Sequence changes in a minibinder against a Segniliparus DUF5130 protein

The target was a DUF5130 domain-containing protein from Segniliparus, or possibly one domain of it. Its site combined a strand with neighbouring helices and loops.

Target sequence: MSGDLVAHGERVPVVSTALDPEEPLTHLPFDIDQRVAVDDALVRATRDTGVQFSVRIGDLGADALAGAKQVFPHVPEAQRGVLIAISPNERKVVVVSGSGVERATEPVLQLGVAAATSVLSQAKGKARDSALVDATIAAIRVIASAIEPV

Starting binder: NVKVVEETMSEEEILEFIKNIIEEILDILKKKEGKMKDKDKKELKIAIDKIEVLYNKYKKLKKDKGASDKEIKEILQALFKALIKIIKKFNALQ

Co-folded model of the target and the binder:
Amino acid sequence: MSGDLVAHGERVPVVSTALDPEEPLTHLPFDIDQRVAVDDALVRATRDTGVQFSVRIGDLGADALAGAKQVFPHVPEAQRGVLIAISPNERKVVVVSGSGVERATEPVLQLGVAAATSVLSQAKGKARDSALVDATIAAIRVIASAIEPV
Amino acid sequence: NVKVVEETMSEEEILEFIKNIIEEILDILKKKEGKMKDKDKKELKIAIDKIEVLYNKYKKLKKDKGASDKEIKEILQALFKALIKIIKKFNALQ
């Protein structure tokens, strides 16, 4: 199966329930307004940095690091891009950057993870899905701000 | 490929992470002190002082049983903004 990855500033499709046969395809973590907000953050980050930003929200498996690494080659412009992969059930955040993104240094990626994690850790009860949107946007904005030209 | 970070962070782990960032920047500042312009050293010192103030405020608010979620969120936003700024400055000085 080829990925539905889209190049040239377009976001990677959010894969949530397509990998889990027990969840319906209409059970996405985001409603329409939330998806628009994530898309807007991705487009702005890509425009402001020249770096392709991609988001994956969904199950990454028992080893979230390995899962994110498996997704990474399939995102658009992987070597010049940043992937933010969030596994909501396990509350794990993984950020991966291509070797061509020199300004995406270790502290920058760690700061992005810390921002997303702090949003997720503050979410209570039924706010868990909206916290995913906020965490996603927070990570995008933090990393983009840290790597954009001065 | 670049560093991949996998985190499930408690509030204590977030504080430790921020502390480690501050310490890493201070260590690099020490190693490069003689090679830096006075203006750049002063700007980094001011930025580090600001981050330490915000870090200490965040620690205090997290221990305060009456602190609101809004107060905590505002301090975190200011702290991440300051950390972004110092990381960008540091990257520009390479």

The 94-residue binder began with an N-terminal strand against the target's strand, and its first and third helices against the target's helices. All structures and binding outcomes are predictions, with no measured affinities behind them. Every change refers to a binder residue.

1. With Leu83Tyr + Ile84Leu + Lys88Val swapped into the third helix, the binder was predicted to be far weaker than the starting design. The original residues had contacted target Leu111, Val142 and Ser145, and Lys88 had formed a salt bridge with target Glu148. Valine cannot make that bridge, but no reliable pose emerged to show what mattered.

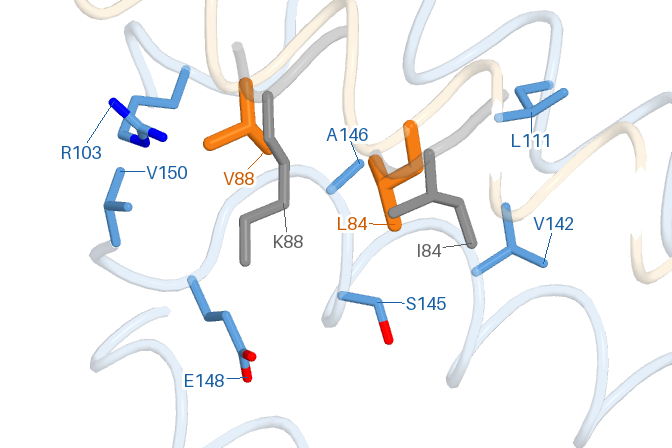
Ile84Leu + Lys88Val on the earlier pose near target Val142, Ser145 and Glu148, with old side chains gray, new ones orange and target residues blue. In every panel, a dashed line is a polar contact in that particular model; the description keeps to bonds found in a majority of the models.

2. The modelled interface after Lys3Ala + Glu24Asn + Lys73Tyr was plausibly more stable, and this became the best design so far. All three positions, in the strand, first helix and third helix respectively, made only light contacts. However, binder Val4 gained a backbone hydrogen bond with target Val95, suggesting better strand pairing.

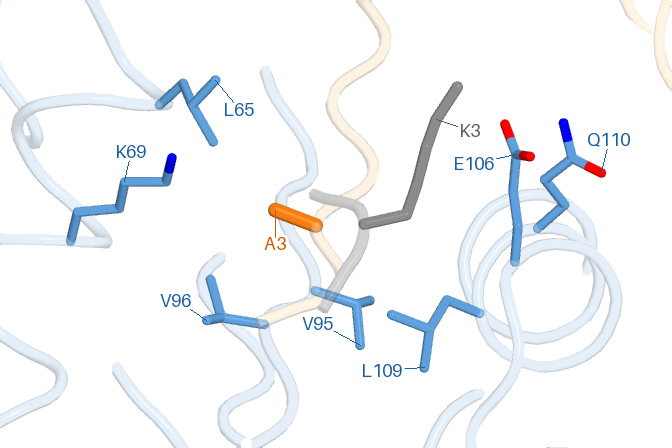
Lys3Ala near target Val95, Val96 and Leu109.

3. Phe17Lys + Leu76Ile + Ile84Val greatly weakened predicted binding. In the first helix, Phe17 had rested on target Val113 and Ala114, whereas lysine only grazed the surface. Val84 kept its predecessor's partners and position 76 stayed marginal, so replacing a hydrophobic ring with a charge was the likeliest cause.

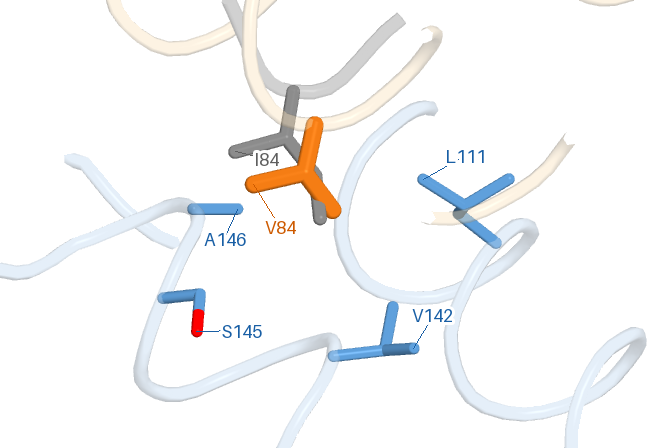
Ile84Val beside target Val142, Ser145 and Ala146.

4. Asn1Tyr + Val4Met + Glu7Gln + Lys88His was predicted to bind more weakly than the best design so far. Positions 1 and 4 lost hydrogen bonds to the backbone of target Ser99 and Val95. Positions 7 and 88 lost salt bridges to target Lys92 and Glu148. The replacements still packed against the target, which apparently did not compensate.

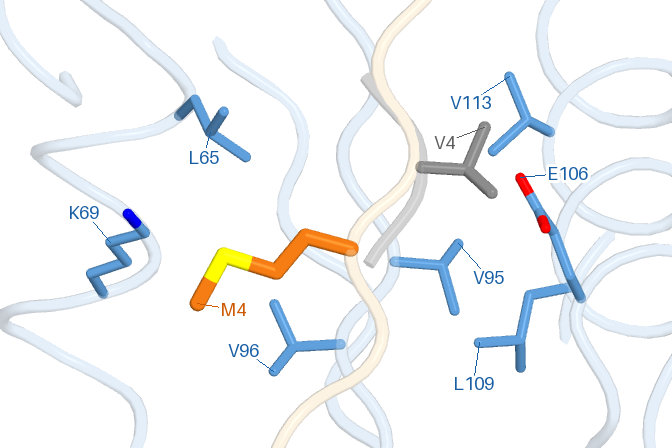
Val4Met near target Leu65, Lys69 and Val96.

5. Swapping in Val5Ala + Glu6Asp + Ile18Val + Ile87Ala gave a stronger predicted binder, which was carried forward. The pose shifted: Ala5 took over backbone pairing with target Val93 from position 6, Asp6 formed a salt bridge with target Lys92, and binder Asn1 paired with target Ser97. In the third helix, position 87 moved from target Val108 to Val142, Ser145 and Ala146, while position 18 remained peripheral. The new strand register may have fitted better, though no change was tested alone.

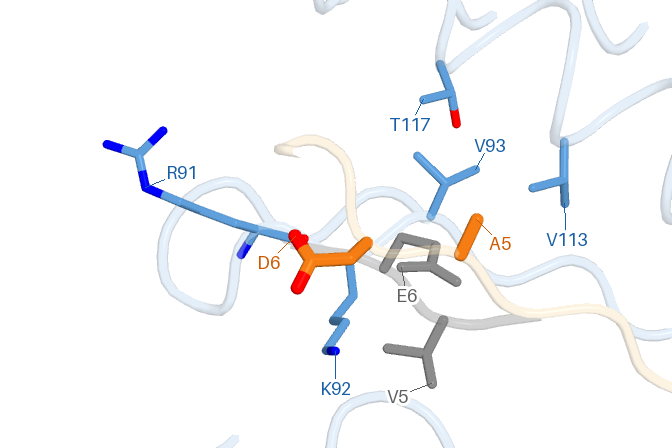
Val5Ala + Glu6Asp near target Lys92 and Val93, with the old binder overlaid on the new pose.

6. After Met9Arg + Ala87Tyr, the modelled interface was plausibly about as stable as before, and the changes were not kept. Arg9, in the loop after the strand, gave up methionine's contact with target Thr117. Tyr87 left alanine's partners, hydrogen-bonding to target Thr105 and packing against Val108. Gains and losses may have cancelled.

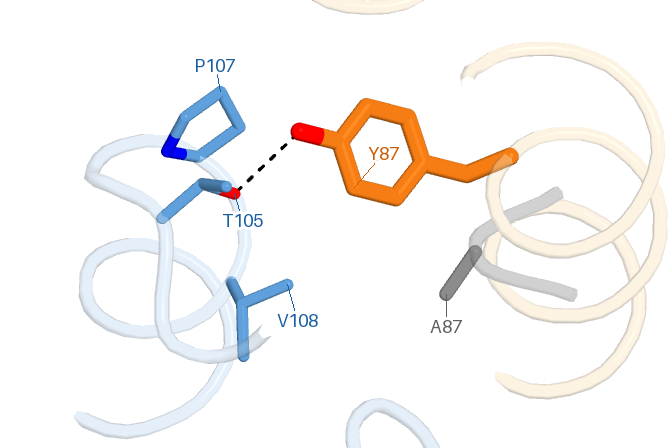
Ala87Tyr near target Thr105 and Val108, with the old binder overlaid on the new pose.

7. Asn1Tyr + Asp6Ile + Thr8Tyr + Asn24Leu sharply weakened predicted binding, leaving no dependable pose. Asn1 had hydrogen-bonded to target Ser97 and Ala104, Thr8 had contacted target Arg91, and Asn24 had been marginal. Isoleucine could not reproduce Asp6's salt bridge with target Lys92, one of several possible causes.

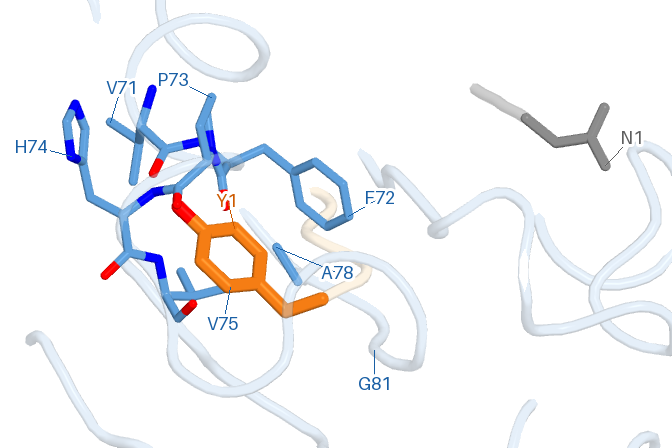
Asn1Tyr on the earlier pose, with target Phe72, Pro73 and His74.

8. Ala87Glu + Ala92Met + Gln94Glu was predicted to bind far more weakly than the best design so far. Glu87 lost alanine's packing against target Val142, Ser145 and Ala146, while the two C-terminal positions had little contact before or after. Since tyrosine had been tolerated at position 87, charge beside this largely nonpolar patch seemed a likelier problem than size.

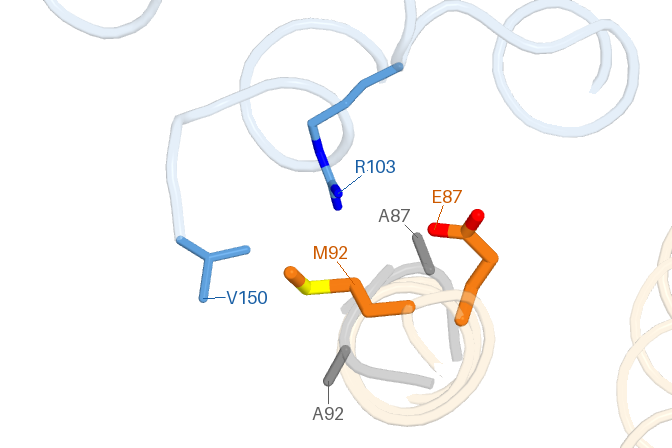
Ala87Glu + Ala92Met with target Arg103 and Val150, the old binder overlaid on the new pose.

9. With Ala3Trp + Tyr55Thr + Asn91Lys + Ala92Phe, the predicted binder was much weaker and could not be placed reliably. Ala3 had paired with target Val95 and nestled against Leu109 and Gln110, where tryptophan may not fit. The variant also replaced Tyr55, a second-helix partner of target Ser118, and Asn91, which had hydrogen-bonded to target Arg103, Ser145 and Glu148.

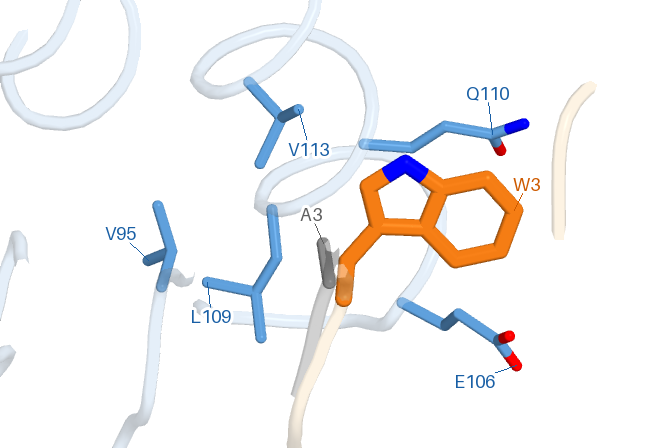
Ala3Trp near target Val95, Leu109 and Gln110.

10. The modelled interface after Asn24Ser + Ile25Leu was plausibly far less stable. Position 24 remained marginal, but Leu25 lost isoleucine's contact with target Pro107, as did binder Ile21. The first helix may depend on a close fit over this proline, although the contacts only partly explained so large a drop.

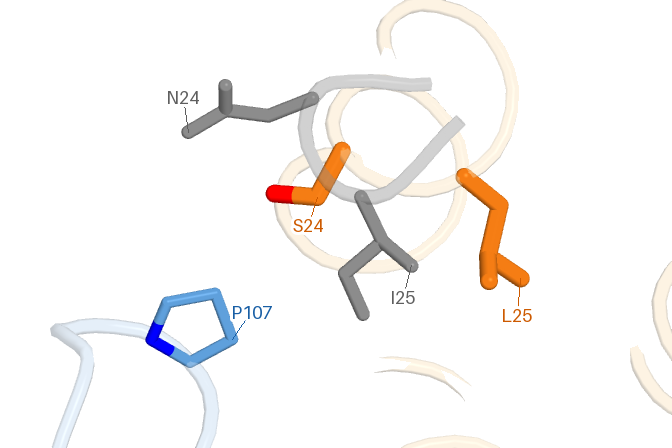
Asn24Ser + Ile25Leu near target Pro107, with the old binder overlaid on the new pose.

11. Glu7Gln + Ile28Leu + Leu76Glu + Leu83Tyr greatly weakened predicted binding. Gln7 kept backbone pairing with target Arg91 but, being neutral, lost the salt bridges to target Arg91 and Arg128. Leu28 lost contact with target Pro107. Glu76 traded packing for a hydrogen bond to target Ser118, and Tyr83 moved from target Ala115 to Leu111 and Val142. The lost bridges and proline contact probably outweighed these new interactions.

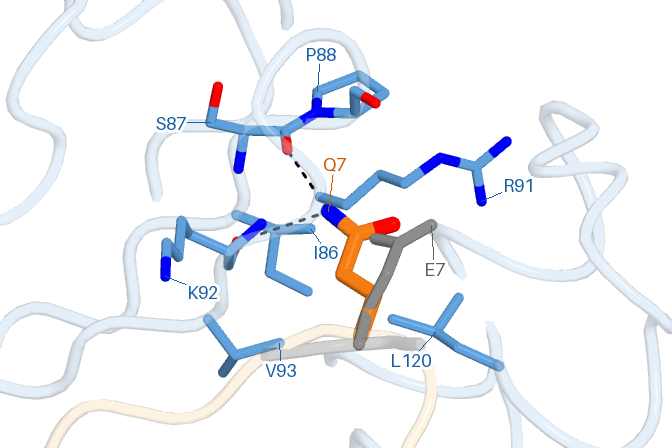
Glu7Gln near target Ser87, Arg91 and Leu120.

12. Glu11Lys + Tyr55Glu + Lys88Arg was predicted to bind about as strongly as the best design so far, and was not kept. In the first helix, Lys11 gained hydrogen bonds to target Ser121 and Gln122, while Arg88 added one to the backbone of target Ser145. These may have offset the loss of Tyr55's hydrogen bond and packing with target Ser118.

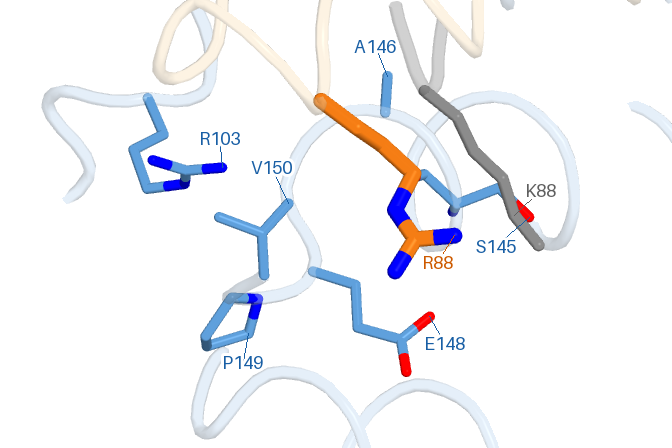
Lys88Arg near target Ser145, Ala146 and Glu148.

13. Swapping in Ile21Gly + Tyr55Asn + Phe80Asn produced a weaker predicted binder. Ile21 had covered target Pro107, Gln110 and Leu111, and Phe80 had reached target Ala138; their smaller replacements made only glancing contacts. Asn55 lost target Ser118, but that loss had been tolerated in variant 12, pointing instead to reduced hydrophobic packing.

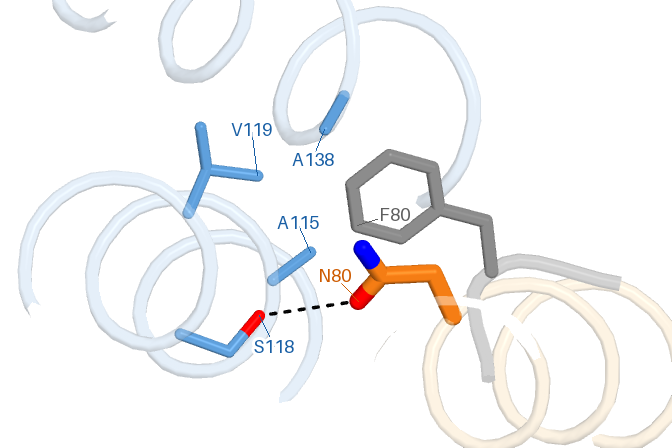
Phe80Asn near target Ala115, Ser118 and Ala138.

14. After Ala3Lys + Glu7Lys, the modelled interface was plausibly less stable, and the pose differed. Position 3 paired with target Ser97 instead of Val95, and Lys7 left target Arg91 and Arg128 for a backbone hydrogen bond with Gln110. Repulsion from the arginines and added bulk at position 3 could each have displaced the strand.

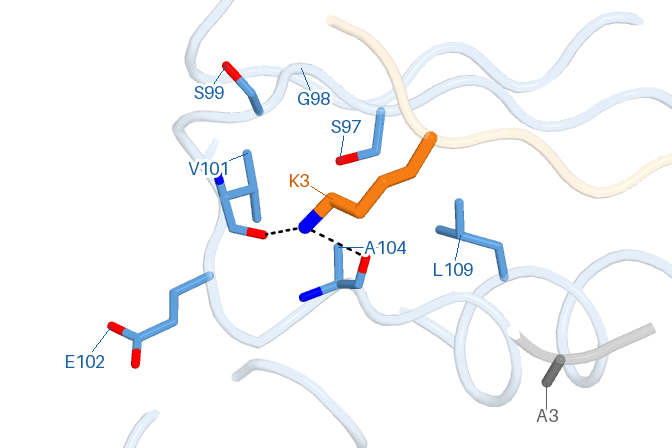
Ala3Lys near target Ser97, Val101 and Ala104, with the old binder overlaid on the new pose.

15. Ala3Lys + Glu7Leu + Phe80Tyr + Asn91Leu severely weakened predicted binding, and no trustworthy pose remained. The variant again enlarged position 3 and removed the charge that had engaged target Arg91 and Arg128. It also added a hydroxyl to the ring contacting target Ala138 and removed Asn91's polar side chain. These effects could not be separated.

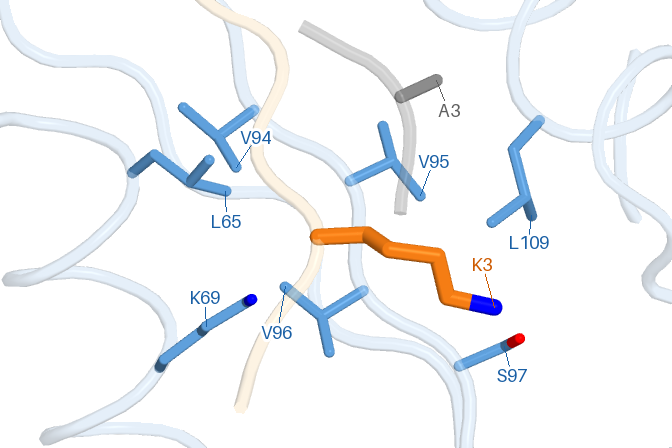
Ala3Lys on the earlier pose, near target Val95, Ser97 and Leu109.

16. Ala3Tyr + Ala5Val + Phe90Leu was predicted to bind far more weakly than the best design so far, with its placement unresolved. The alanines had paired with target Val95 and Val93, and Phe90, in the third helix, had contacted target Val108. Larger side chains may have crowded the paired strand, although the smaller residue at position 90 could also have contributed.

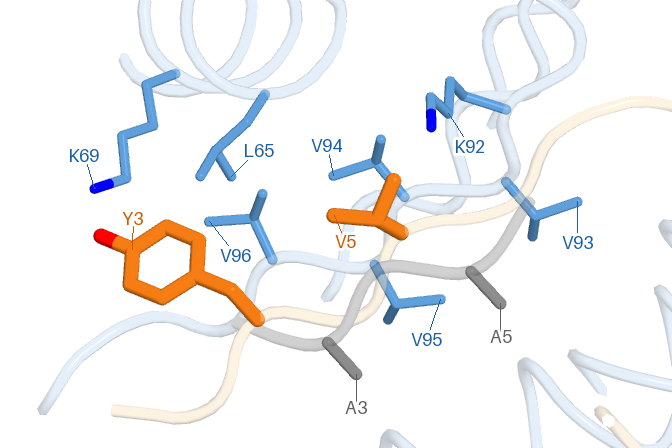
Ala3Tyr + Ala5Val on the earlier pose, near target Val93, Val94 and Val95.

17. With Ile14Tyr + Asn91Ile, the binder was predicted to be stronger, and both changes were kept. In the first helix, Ile14 had contacted target Thr117; Tyr14 packed against target Ala114 and Ser118 and hydrogen-bonded to the Ala114 backbone. Ile91 gave up asparagine's hydrogen bonds and rested on target Thr105, suggesting that those bonds were dispensable. Tyrosine's combination of ring and hydroxyl may explain the gain, but neither change was isolated.

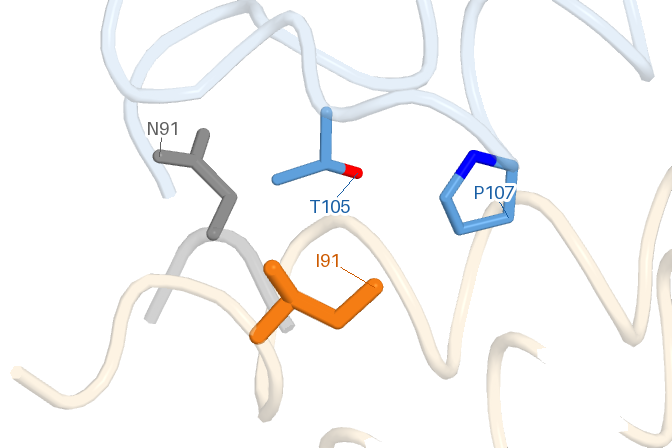
Asn91Ile near target Thr105 and Pro107, with the old binder overlaid on the new pose.

The best design overall was variant 17, which also carried the changes from variants 2 and 5. It was predicted to bind far more strongly than the starting design, with a confidently modelled interface.

Final binder: NVAVADETMSEEEYLEFVKNIIENILDILKKKEGKMKDKDKKELKIAIDKIEVLYNKYKKLKKDKGASDKEIYEILQALFKALIKIAKKFIALQ

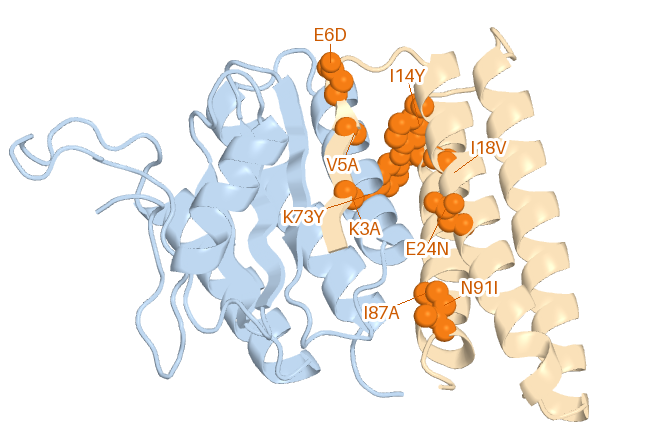
The final complex, with the target pale blue, the binder pale orange and side chains that differ from the start as orange spheres.

Although changes were always tested in groups, the predictions favored a binder strand paired with target Arg91, Val93, Val95 and Ser97. This went with asparagine at binder position 1, small residues at 3 and 5, and acidic residues at 6 and 7, facing target Lys92, Arg91 and Arg128.

They also favored hydrophobic cover for the target's helices: binder Tyr14, Phe17, Ile21, Ile25 and Ile28 along target Pro107 to Ser118, Phe80 and Leu83 over target Leu111, and Ile84 against target Val142, Ser145 and Ala146. A basic residue suited position 88, near target Glu148. The changes to avoid, on these predictions, were bulk at position 3, loss of the acid at 7, charged residues at 17 or 87, small or polar residues at 21 and 80, and even leucine in place of the isoleucines over target Pro107.